Client: What surface does this nanobody cover on its target, a DUF4406 domain-containing protein?

Target: MEEIKRNPLPKLECGMAYLAHPYAPYAPVAKSSKVFAKVFAGEIKEANVEETGDIAYKIMKKYPNLTIISPLHAYSFLEGKNMEETEILRYDFRLLNNCTLLILSGYWRQSKGCMSEYGYAKAKGIRIYEYVDGTLYPLE

Starting nanobody: QLQLVESGGGLVQAGGSMRLSCAASGSLKRYIVGWHRQAPGKQRELVAAILRGKTDYDDSVKGRFTISRDNTKNTVYLQMNSLKVEDTAVYYCARPNKVPPPFAYWGQGTQVTVSS

Consultant: A mostly helical face, where a hydrophobic patch (Phe36, Val39, Phe40, Ile44) adjoins an acidic stretch (Glu43, Glu46, Glu50, Glu51, Asp54). The complexes are computed models, so every structure and outcome is a prediction, not a measurement. Numbering is sequential along each chain. Each round mutates the binder and is compared with the best design so far, the reference.

Client: What about Leu51Phe in CDR2, where leucine lies against target Phe40, Glu43 and Ile44?

Consultant: Predicted affinity holds level, so leucine stays. Phenylalanine meets the same three residues, suggesting room for a larger hydrophobic group.

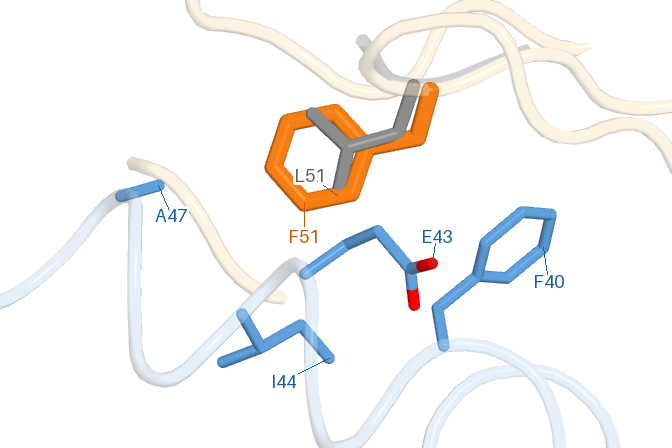
Leu51Phe beside target Phe40, Glu43 and Ile44, with the old side chain gray, the new one orange and target residues blue. Throughout, dashed lines are the polar contacts of just the one model drawn; a bond that most other predictions lack is treated as absent in the text.

Client: And Pro101Gly in CDR3? The proline rests on target Phe36.

Consultant: It is predicted to improve binding and becomes the reference. The glycine backbone hydrogen-bonds to target Tyr26, perhaps because removing the proline ring lets the loop adjust.

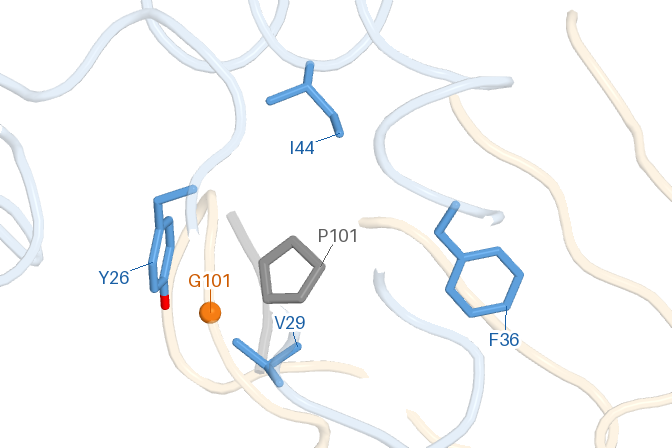
Pro101Gly near target Tyr26 and Phe36.

Client: CDR2's Asp56 contacts target Val39 and Phe40. How does Asp56Arg fare?

Consultant: Predicted affinity falls, so aspartate remains. Arginine keeps both contacts and adds target Val35, while binder Pro102 loses target Tyr107. A long cationic side chain may suit this hydrophobic patch poorly.

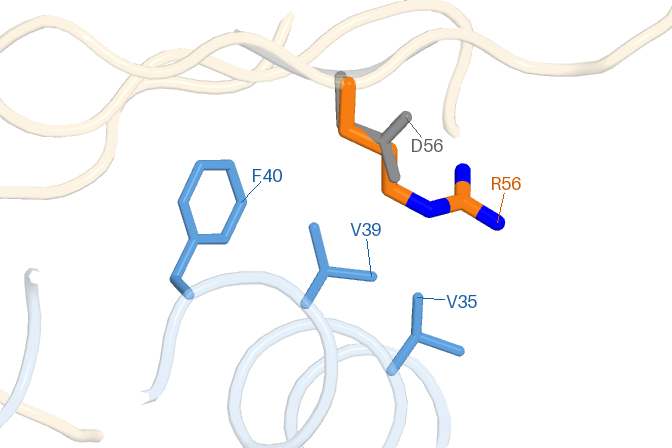
Asp56Arg with target Val35, Val39 and Phe40.

Client: What does Ile50Val do in CDR2, where isoleucine only grazes target Phe40?

Consultant: It makes little predicted difference and is not kept. Valine is equally peripheral, which probably explains the tie.

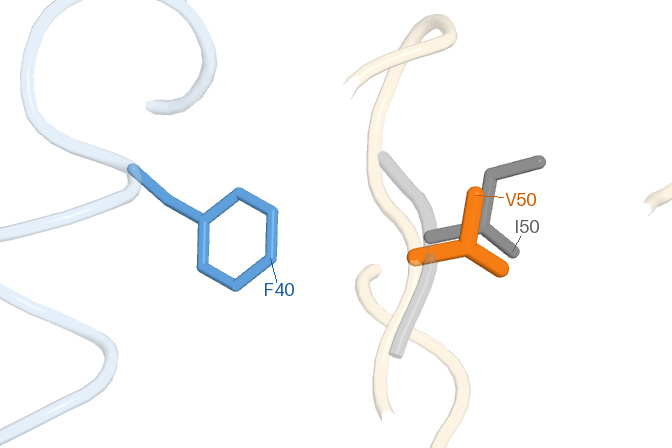
Ile50Val beside target Phe40.

Client: Phe103Trp enlarges a CDR3 ring that sits against target Phe36. What follows?

Consultant: The score is about even, and the reference stands. Tryptophan still meets Phe36, so either aromatic seems to serve.

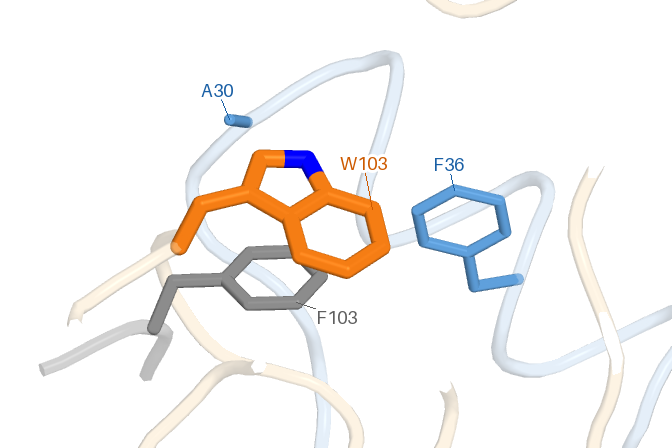
Phe103Trp with target Ala30 and Phe36.

Client: And Ala49Ile, where CDR2 nestles against target Phe36 and Phe40?

Consultant: That mutation is expected to reduce affinity and is dropped. The variant cannot be placed reliably on the target, so crowding by the larger isoleucine is only a plausible explanation.

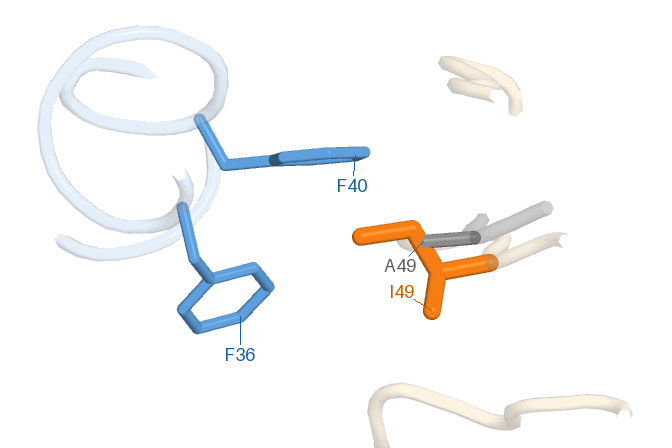
Ala49Ile near target Phe36 and Phe40.

Client: Back at the leucine touching target Phe40, Glu43 and Ile44, what about Leu51Asp?

Consultant: Predicted affinity falls sharply, and leucine stays. No dependable pose emerges, but aspartate would presumably sacrifice hydrophobic packing and put negative charge beside Glu43.

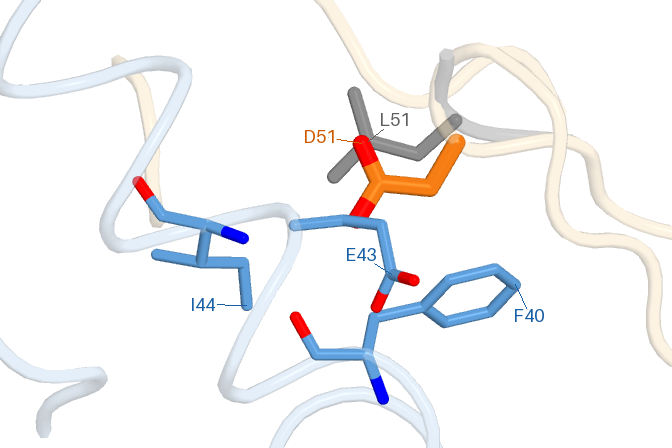
Leu51Asp laid onto the reference pose, with target Phe40, Glu43 and Ile44.

Client: How does Leu51His do among those same neighbors?

Consultant: It is far inferior by the score and is set aside, again with an uncertain pose. Since phenylalanine is tolerated, the trouble is probably histidine's polarity rather than its ring shape.

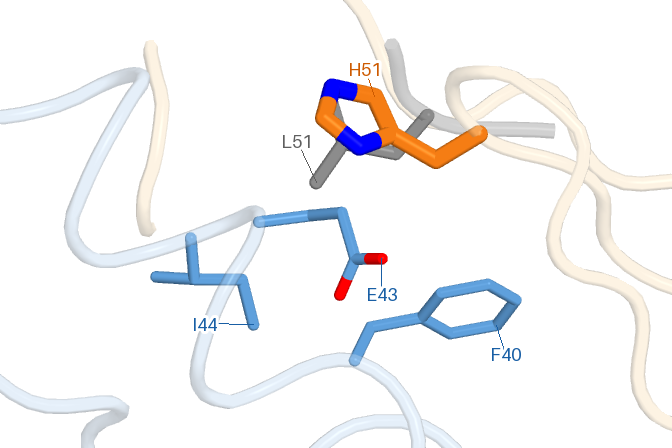
Leu51His with target Phe40, Glu43 and Ile44.

Client: In CDR1, Tyr31 just brushes target Glu51. What comes of Tyr31His?

Consultant: Expected affinity is much the same, so tyrosine remains. Histidine makes no consistent target contact, and there is apparently little to lose here.

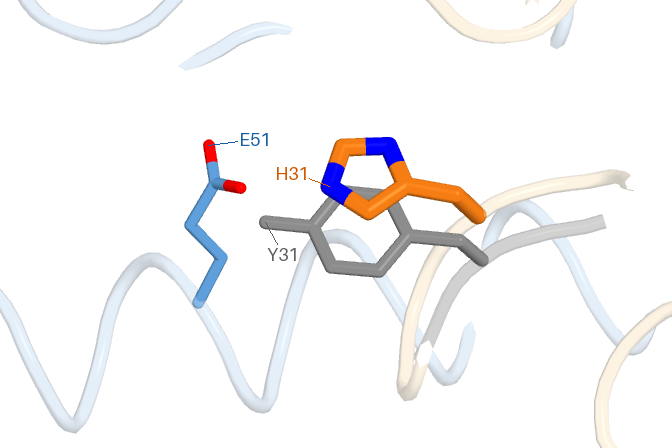
Tyr31His near target Glu51.

Client: Next door, Arg30 contacts target Ala47, Glu50 and Glu51 and forms a salt bridge with Asp54. What about Arg30Tyr?

Consultant: Predicted affinity rises, giving a new reference. Tyrosine lies along Glu50, Glu51 and Asp54, hydrogen-bonding to Asp54. The pose shifts, with binder Lys29 gaining salt bridges to Glu50 and Asp54 and binder Asn97 reaching target Tyr107. The ring may supply packing while lysine takes over the charge pairing.

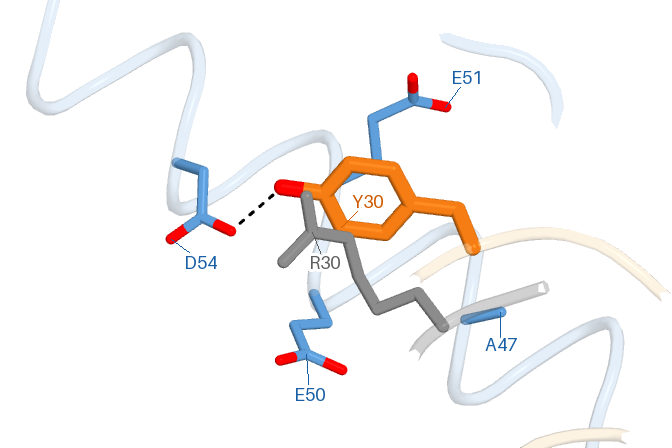
Arg30Tyr with target Ala47, Glu50, Glu51 and Asp54.

Client: And Tyr30Gly, replacing that ring on target Glu50, Glu51 and Asp54?

Consultant: It is predicted to impair binding severely, so tyrosine is retained. Glycine merely skims target Ala47, the pose moves, and binder Lys29 loses both salt bridges. The tyrosine likely helps hold CDR1 in place.

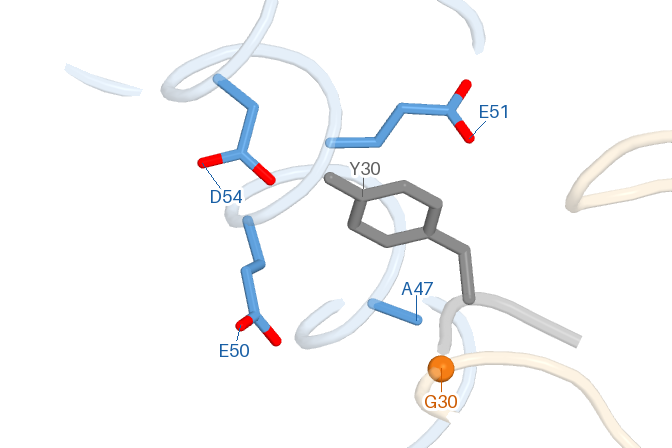
Tyr30Gly with target Ala47, Glu50, Glu51 and Asp54.

Client: What about Lys98Gly with Pro100Gly in CDR3? The lysine touches target Tyr26, Tyr107 and Gln110, hydrogen-bonding to Gln110, while the proline touches target Pro25, Tyr26, Ala37 and Ile44.

Consultant: The pair is expected to enhance affinity, and both enter the reference. The glycines make only faint contact, but binder Val99 gains target Asn48 and binder Pro102 gains Tyr26. Flexibility may let these neighbors settle better, though neither mutation can be credited alone.

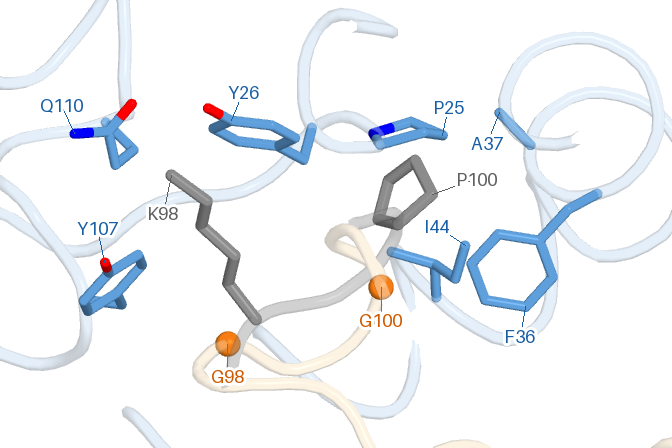
Lys98Gly and Pro100Gly near target Tyr26, Ile44, Tyr107 and Gln110.

Client: In that loop, Asn97 hydrogen-bonds to target Tyr107, and Val99 contacts target Ile44 and Asn48. How do Asn97Ile and Val99Thr fare together?

Consultant: This round is a tie by the score, and neither is kept. Both residues retain their packing partners. The hydrogen bond disappears, so it may be dispensable, or the two changes may offset each other.

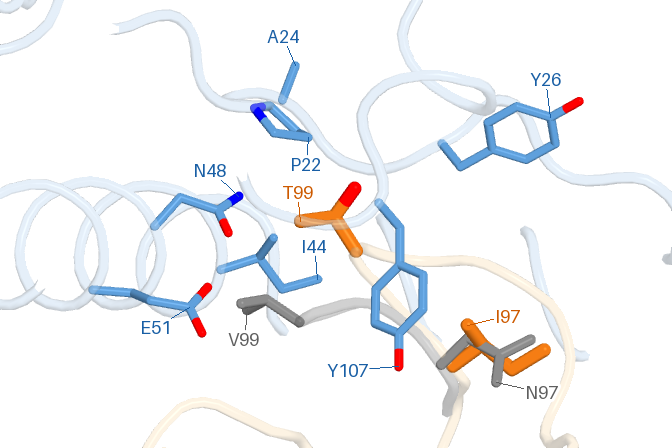
Asn97Ile and Val99Thr near target Ile44, Asn48 and Tyr107.

Client: Binder Ala49 now rests only on target Phe40. What does Ala49Thr do?

Consultant: Predicted binding hardly moves, so alanine stays. Threonine reaches both target Phe36 and Phe40, while binder Ile32 loses Phe40. Being smaller than isoleucine, it may just fit.

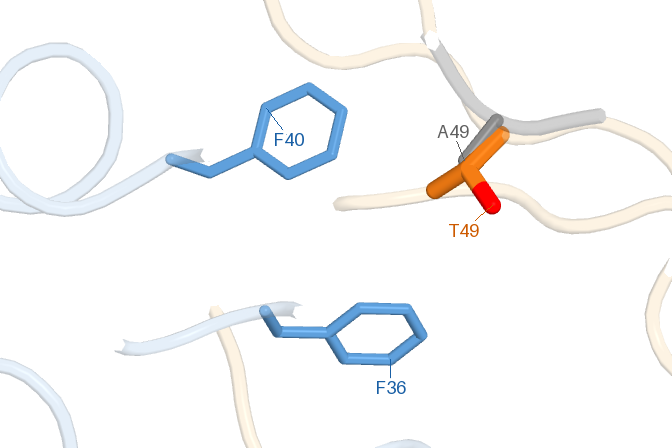
Ala49Thr beside target Phe36 and Phe40.

Client: CDR2's Lys54 lies across target Val39, Phe40 and Glu43 and hydrogen-bonds to the Val39 backbone. And Lys54Tyr?

Consultant: The variant is inferior by the score, so lysine remains. Tyrosine hydrogen-bonds to Glu43 but gives up Val39 and Phe40. Lysine's flexible chain seems better at covering the patch while reaching the backbone.

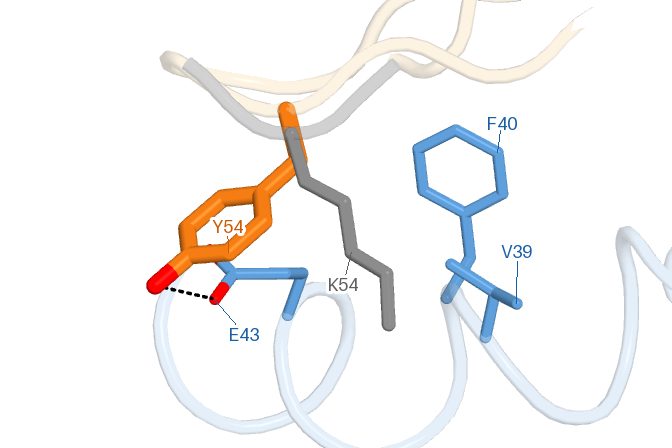
Lys54Tyr with target Val39, Phe40 and Glu43.

Client: What about Lys29His, at the CDR1 lysine bridging target Glu50 and Asp54?

Consultant: Modelled affinity is essentially unchanged, and the reference stands. Histidine contacts Glu50 and hydrogen-bonds to it, which suggests the salt bridges are replaceable.

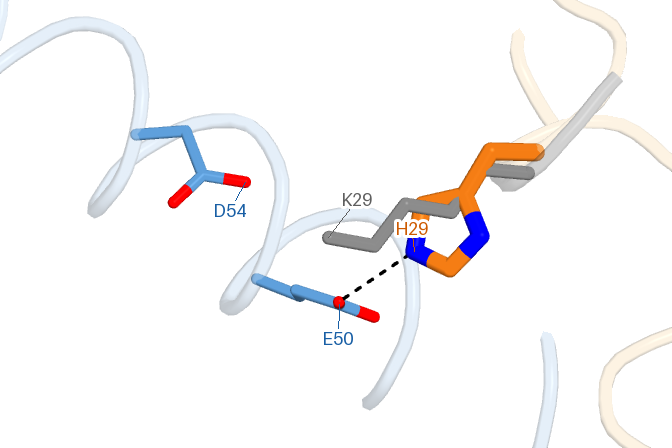
Lys29His beside target Glu50 and Asp54.

Client: Which design comes out best overall?

Consultant: The one carrying Arg30Tyr, Lys98Gly, Pro100Gly and Pro101Gly. It is far superior to the start by the score, with moderate confidence in its predicted interface.

Its sequence: QLQLVESGGGLVQAGGSMRLSCAASGSLKYYIVGWHRQAPGKQRELVAAILRGKTDYDDSVKGRFTISRDNTKNTVYLQMNSLKVEDTAVYYCARPNGVGGPFAYWGQGTQVTVSS

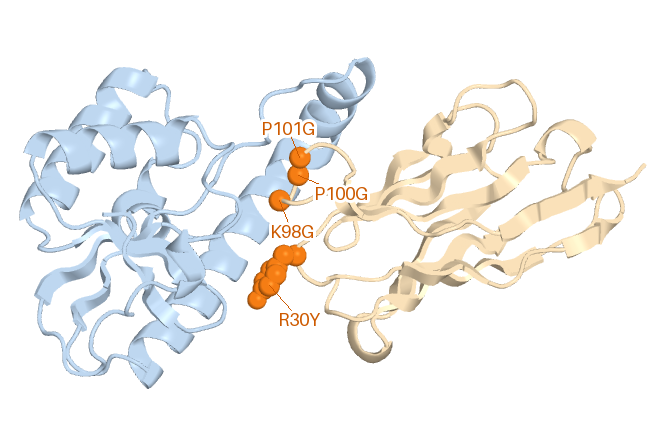
The whole final complex, with the target pale blue, the binder pale orange and side chains that differ from the start as orange spheres.

Client: So what does this target want from a binder?

Consultant: The predictions favor hydrophobic cover over target Phe36, Phe40 and Ile44. On the binder, that means leucine or phenylalanine at 51, a small residue at 49 and an aromatic at 103, supported by Ile32, with Lys54 reaching the target backbone.

Along the acidic stretch, they favor binder Tyr30, with lysine or histidine at 29. Binder Arg52 pairs with target Glu46 and Glu50, although no round tests it. In CDR3, they favor glycine at 101, and at 98 and 100 together.

They argue against aspartate or histidine at binder position 51 and glycine at 30 most strongly, and also against isoleucine at 49, tyrosine at 54 and arginine at 56.